User: My minibinder covers a surface of the ribonuclease VapC where helices and loops present hydrophobic side chains among charged and polar ones.

The target is: MKLVDANVLLYAVDRGAEHHRVAKAWLDAAIAGPETVLMPWVSLLAFVRLVTHPSVYEHPLQVGQALDVVDGWLAAAAVVAPEPDARHAARLRELLDATGRGGNLVNDAHLAALALAHRASVVTFHSDFGRFPGVTWERPD

The starting binder is: MPREFTPEFEEAFREFLRAMGLSEEDVDEIVERVKAEGGASAALDEILNLMINVDDDEELKAFRDFMKEEAGDLNFYIVYAN

This is the structural model for those sequences.
Amino acid sequence: MKLVDANVLLYAVDRGAEHHRVAKAWLDAAIAGPETVLMPWVSLLAFVRLVTHPSVYEHPLQVGQALDVVDGWLAAAAVVAPEPDARHAARLRELLDATGRGGNLVNDAHLAALALAHRASVVTFHSDFGRFPGVTWERPD
Amino acid sequence: MPREFTPEFEEAFREFLRAMGLSEEDVDEIVERVKAEGGASAALDEILNLMINVDDDEELKAFRDFMKEEAGDLNFYIVYAN
Repeated sequence: MKLVDANVLLYAVDRGAEHHRVAKAWLDAAIAGPETVLMPWVSLLAFVRLVTHPSVYEHPLQVGQALDVVDGWLAAAAVVAPEPDARHAARLRELLDATGRGGNLVNDAHLAALALAHRASVVTFHSDFGRFPGVTWERPD
Repeated sequence: MPREFTPEFEEAFREFLRAMGLSEEDVDEIVERVKAEGGASAALDEILNLMINVDDDEELKAFRDFMKEEAGDLNFYIVYAN
């Protein structure tokens, strides 16, 4: 299973991003492929918030356009939006205690905890996931 | 404009990370990782990931302005075809 970080989603729709071609190609192939693609709501909400944000993008999407993109992803047979299970808070505690930090790492620890629960690899351009014990991660190529 | 990880860019990047409220330990760790992974390109990835975790409009604009001014990256916009 592959669990998708928000930066992959953002690069996939941003034709101006350096990683656009790689992110879009990976995402299109993954969605059409046989392996389950986990798109957690923390990643989907970050995507919607940023692509609609006039302080981030010069020509942002309207909310309806951003949600149409999300609908398209969730309609794919391979795509599942995972939910935290009853052990999620315990996993978060273990991951954040191991780093000794909170703040900006909390959302990454949330993704890491979801990945552990599903035995998934985190797909991201952000290598900081190496700090979370037992979490595997990979960059789209 | 070429995107190089010069000493000048590194200092600006460190100052920006400090202004975002990151501890010196976090700043050093991020800079070490960025240098190991590809310099300026990896710094842009890091900045996007920090933006993902910010819900203040003025801070998000500051991230975008840093990207445009210091990194020379003018490609952070959606050219999504209708």

How do they meet?

Advisor: The structures and binding effects discussed here are all computed predictions, not measurements. Binder helix 3 rests L48 and I52 against target N7 and L10, helix 2 forms salt bridges with target R101, D128 and R131, and helix 4 meets target H53 and V56. The binder's C-terminal loop lies along target V13 to G16. Each variant is compared with the parent sequence, meaning the best design so far.

User: Binder F76, in that loop, grazes target D14, V56 and Y57. Should I expect F76L to boost binding?

Advisor: No, expect no change. Leucine settles against target V13, D14, V51 and Y57, but these contacts bring no evident advantage, so F76 stays.

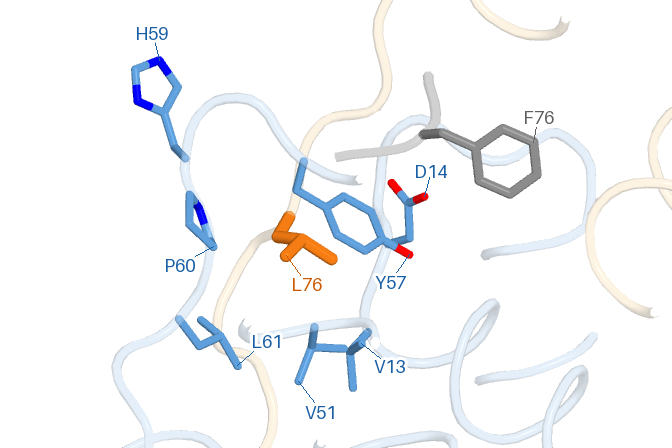
F76L near target V13, D14, V51 and Y57, with the old binder overlaid on the new pose, the old side chain gray, the new one orange and target residues blue. Each close-up shows one of several predicted models, with close polar atoms joined by dashes; the discussion ignores those that don't recur across predictions.

User: N49 in binder helix 3 hydrogen-bonds to target N7 and leans on H126. Does N49K help or hurt?

Advisor: Neither, by prediction. Lysine forms salt bridges with target D5 and D108, perhaps offset by the cost of shedding water. It is not kept.

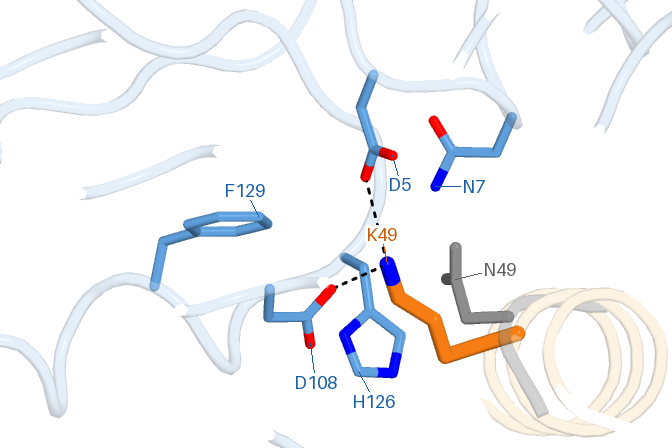
N49K with target D5, N7, D108 and H126.

User: Binder loop residue Y77 only brushes target D14 and G16. Say what Y77D does to the interaction.

Advisor: It tightens the predicted interaction and enters the parent sequence. D77 makes backbone hydrogen bonds with target D14 and R15, which plausibly anchor the loop.

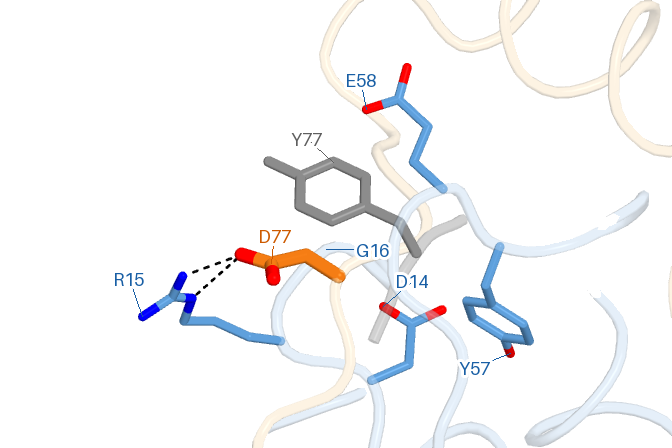
Y77D beside target D14, R15 and G16.

User: In the binder's loops, V54 has a backbone hydrogen bond to target R49, and I78 contacts target V13, V51, Y57 and L61. With V54N and I78V, would the complex be more or less stable?

Advisor: About equally stable in the model, so neither is adopted. The backbone bond persists, and valine loses only target V51, apparently retaining enough hydrophobic contact.

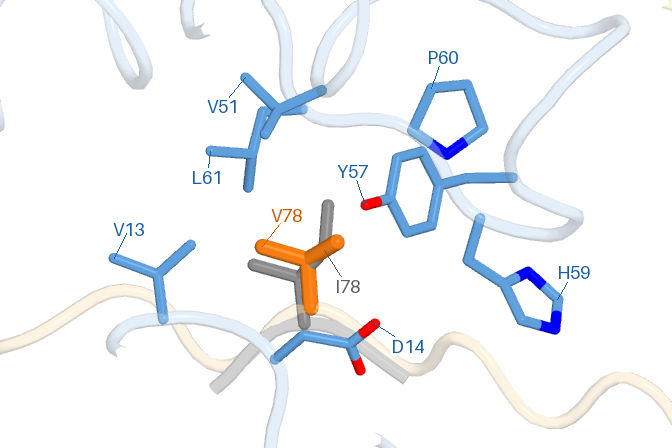
I78V among target V13, V51, Y57 and L61.

User: L60 in binder helix 4 nestles against target L50, H53 and V56. Does L60F impair binding?

Advisor: Yes, predicted binding is impaired, and L60 stays. No reliable pose emerges, so the new contacts are unknown; the ring may be too bulky for this spot.

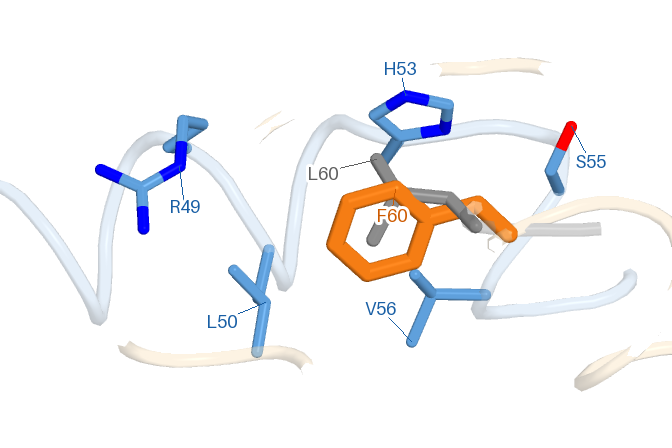
L60F with target L50, H53 and V56.

User: E37 in binder helix 2 hydrogen-bonds to target S127. Should I expect E37R to boost binding?

Advisor: No, expect no change. Arginine gives up that bond and sits near the likewise positive target R139, suggesting a tolerant position. E37 remains.

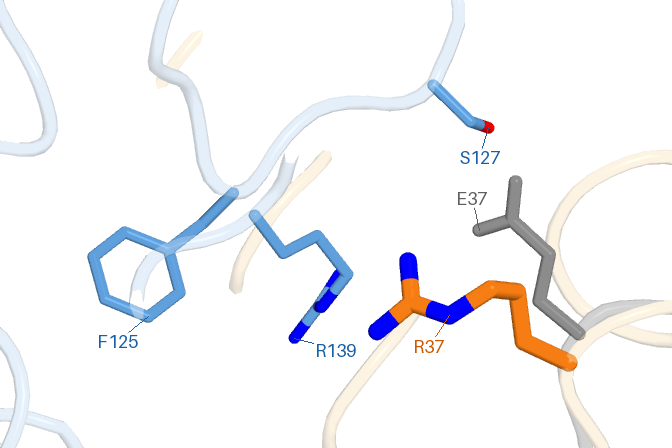
E37R near target S127 and R139.

User: Do E37S and I78Y together help or hurt, replacing that same glutamate and the isoleucine in the hydrophobic patch around target V13?

Advisor: Neither, as modelled, and both are set aside. Serine hardly reaches target S127, and tyrosine leaves the patch for target H59. A new backbone bond between binder F76 and target E58 may compensate.

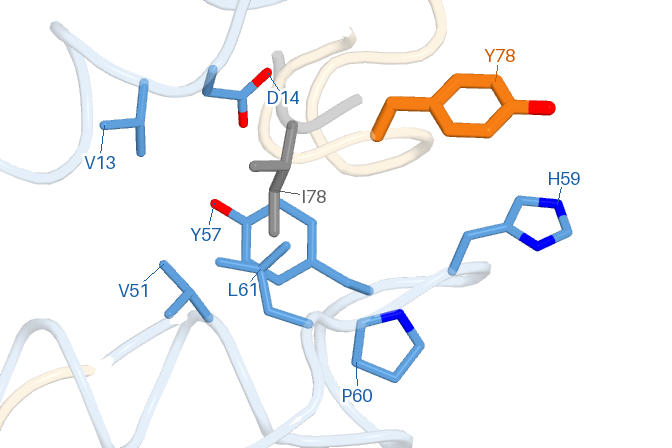
I78Y with target V13, Y57, H59 and L61.

User: L50 in binder helix 3 just skims target N104. Say what L50M does to the interaction.

Advisor: Nothing notable; the predicted interaction holds. Methionine finds no lasting target contact, so this position probably contributes little. Leucine stays.

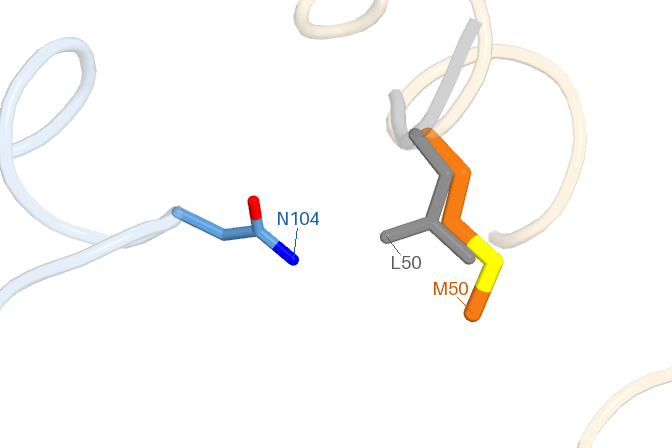
L50M near target N104.

User: D57 in binder helix 4 lies against target H53 and hydrogen-bonds to it. Would D57Q make the complex more or less stable?

Advisor: Less stable, by prediction, so D57 stays. Glutamine scarcely meets target H53, and binder M51 loses contact with target V56. The short carboxylate probably suits the histidine better than a longer, neutral amide.

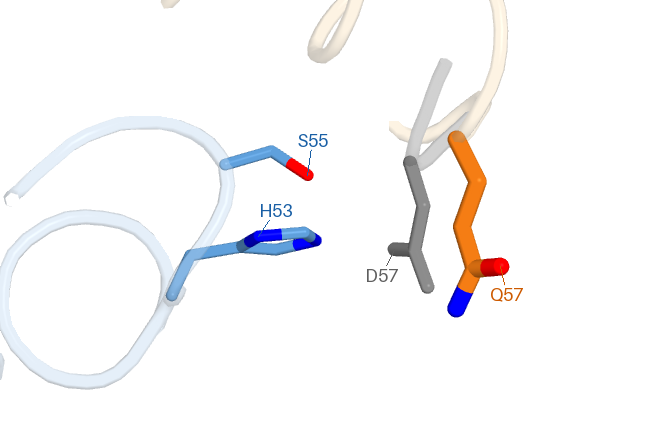
D57Q beside target H53 and S55.

User: In the binder's C-terminal loop, D73 grazes target G16, and N75 grazes target D14, G16 and A17. F76 now rests on target V56 and Y57, and I78 occupies its hydrophobic patch. Does combining D73Y, N75M, F76D and I78L impair binding?

Advisor: No, it improves predicted binding, and all four join the parent sequence. Y73 hydrogen-bonds to target D14 and covers G16 and A17. M75 contacts target Y57 and pairs backbones with E58. D76 lies against target E58 and hydrogen-bonds to H59, while L78 keeps the patch and adds target D14. The loop seems better seated, though no single substitution can take the credit.

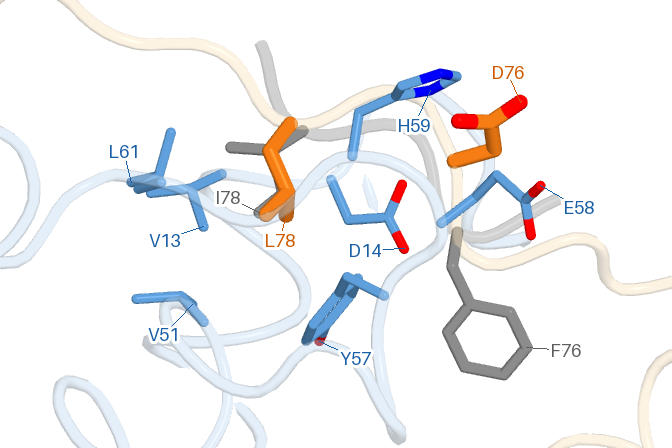
I78L and F76D with target V13, D14, Y57, E58 and H59.

User: Binder N49 now hydrogen-bonds to target H126, while binder V79 pairs backbones with target V13 and touches R15. Should I expect N49H plus V79L to boost binding?

Advisor: Yes, a boost is predicted, and both carry forward. Histidine hydrogen-bonds to target D108 while still touching H126. Leucine keeps valine's contacts and adds packing against target V13 and K24. Either the new polar partner or the longer reach could be responsible.

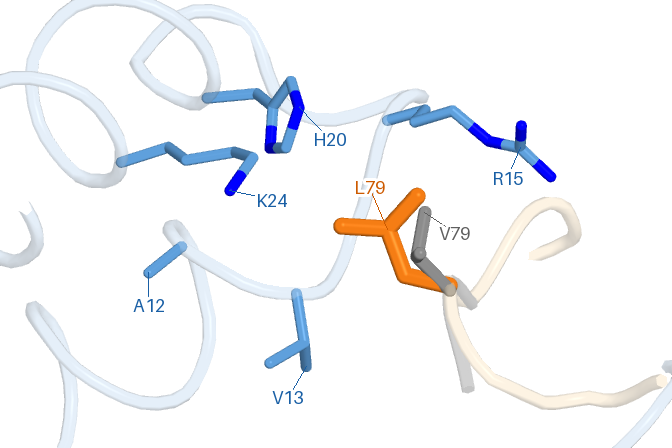
V79L against target V13, R15 and K24.

User: R33 in binder helix 2 forms a salt bridge with target D128 but sits near positive R131. Does R33H help or hurt?

Advisor: Neither is expected. Histidine touches target D128 and hydrogen-bonds to S127; losing attraction and repulsion together may even out. R33 stays.

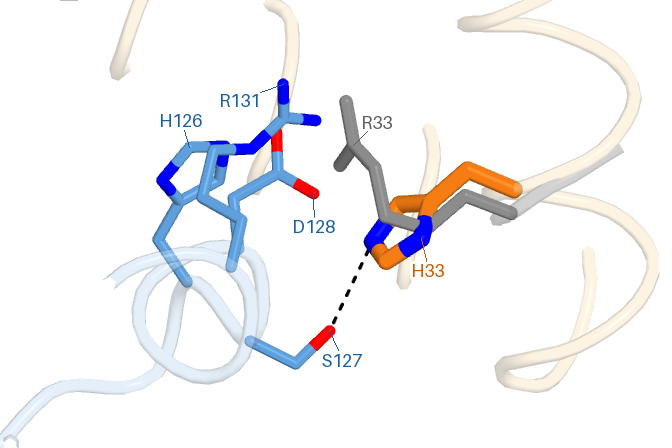
R33H with target S127, D128 and R131.

User: S41 in binder helix 3 hydrogen-bonds to target E18, and K61 in helix 4 brushes target S55. Say what S41F with K61H does to the interaction.

Advisor: The pair loosens the modelled interaction and is dropped. Phenylalanine lies against target E18 without the hydrogen bond, histidine remains marginal, and binder R3 loses its salt bridge to E18. A nonpolar ring beside a carboxylate is a plausible cause, but the substitutions are not tested separately.

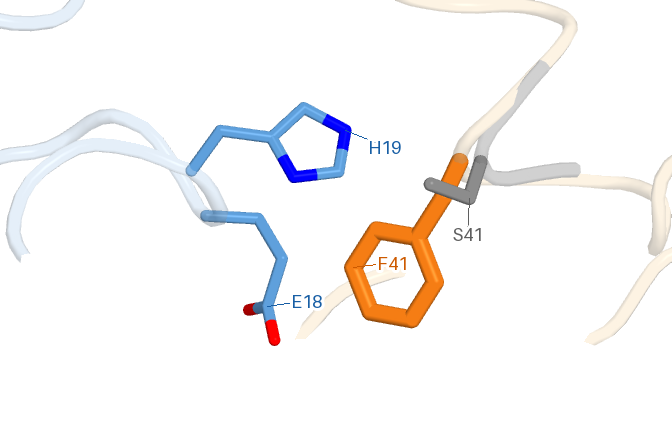
S41F beside target E18 and H19.

User: If R33E reversed the binder's charge next to target D128 and R131, would the complex be more or less stable?

Advisor: About equally stable, as computed. Glutamate bridges to target R131 but faces negative D128, apparently exchanging one mixed arrangement for another. The parent sequence is unchanged.

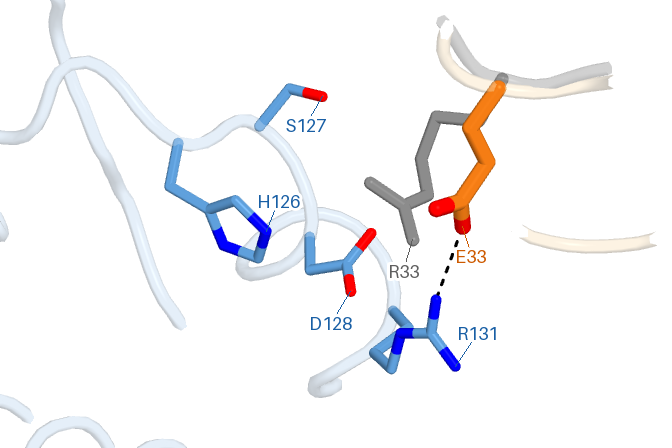
R33E near target D128 and R131.

User: Binder M1 grazes target E18, and E29 in helix 2 bridges to target R101 and R131. Does M1L with E29D impair binding?

Advisor: No; predicted binding is left intact. Leucine has no consistent contact, and aspartate keeps both salt bridges, suggesting that charge matters more than length here. Neither is kept.

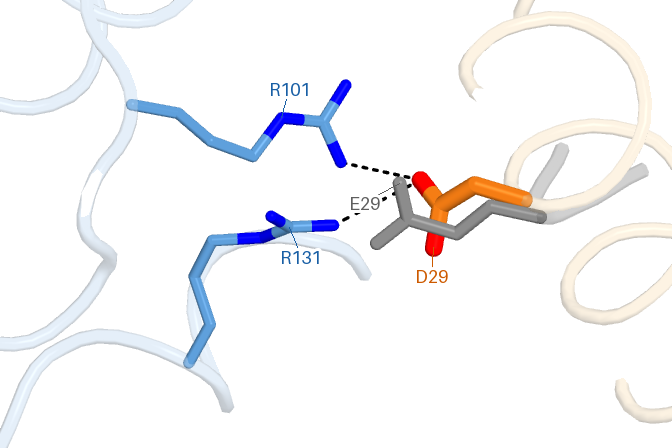
E29D with target R101 and R131.

User: Binder V54, between helices 3 and 4, still has its backbone bond to target R49. Should I expect V54S to boost binding?

Advisor: Yes, the predictions make a boost likely, and serine is adopted. The bond persists, while binder I52 gains contact with target A6 and N7. A small residue may let the turn settle, which would fit asparagine showing no gain alongside I78V. However, earlier variants lose those I52 contacts without penalty, so the contacts do not fully explain this.

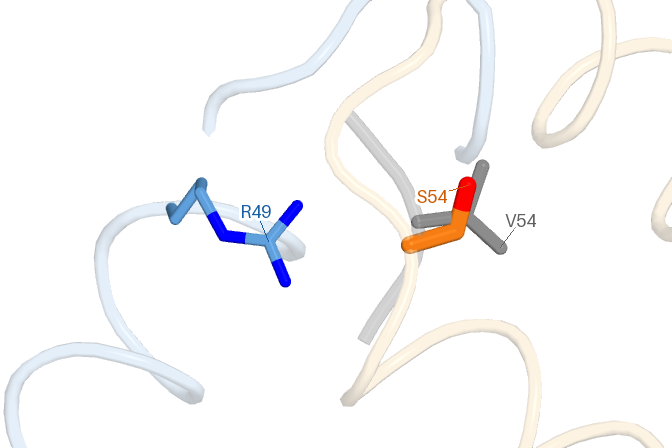
V54S beside target R49.

User: Binder Y73 hydrogen-bonds to target D14 and covers G16 and A17. Does Y73N help or hurt?

Advisor: It hurts predicted binding, so Y73 stays. Asparagine only skims target G16, A17 and E18, and binder M75 loses its backbone bond to target E58. The tyrosine probably helps hold the neighboring loop in place.

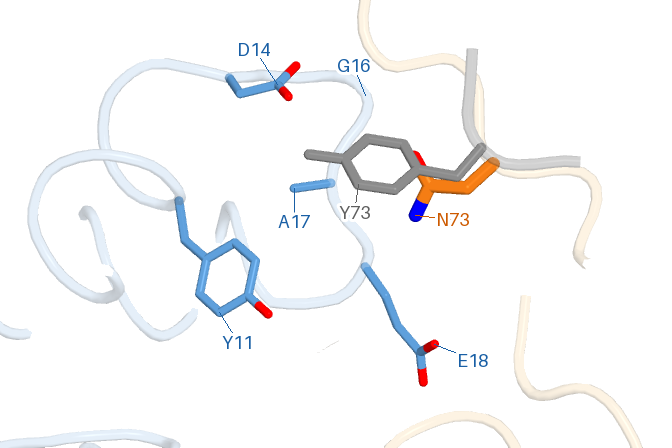
Y73N with target D14, G16, A17 and E18.

User: Which design comes out best?

Advisor: The one carrying N49H, V54S, D73Y, N75M, F76D, Y77D, I78L and V79L. It is predicted to be far better than the start, with a confidently modelled interface.

Its sequence is: MPREFTPEFEEAFREFLRAMGLSEEDVDEIVERVKAEGGASAALDEILHLMINSDDDEELKAFRDFMKEEAGYLMDDLLYAN

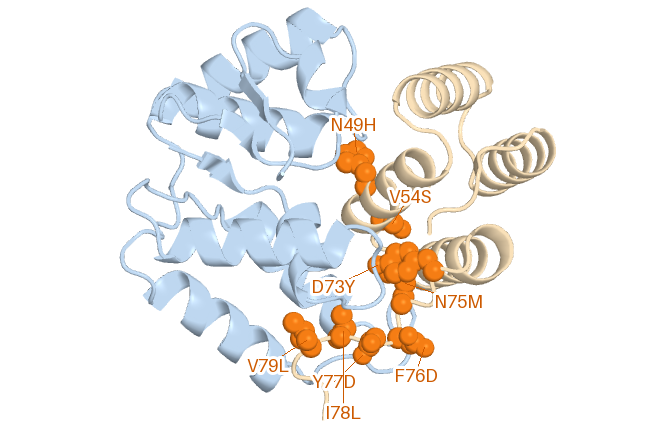
The whole final complex, with the target pale blue, the binder pale orange and side chains that differ from the start as orange spheres.

User: What does this target want from a binder?

Advisor: The predictions favor an aliphatic center, with binder L48 and I52 against target L10 and binder L60 against target H53 and V56. Around it, they favor aspartate at binder 57 for target H53 and serine at binder 54. Either acid at binder 29 pairs with target R101 and R131, and binder H49, introduced with L79, reaches target D108.

Most predicted gains involve the binder's C-terminal loop: tyrosine at 73 over target D14 to A17, aspartate at 77 beside target R15, and hydrophobic residues at 75, 78 and 79, supported by backbone hydrogen bonds. Binder positions 33, 37 and 50 tolerate the substitutions tried. The predictions argue against phenylalanine at 60, glutamine at 57, asparagine at 73, and S41F combined with K61H.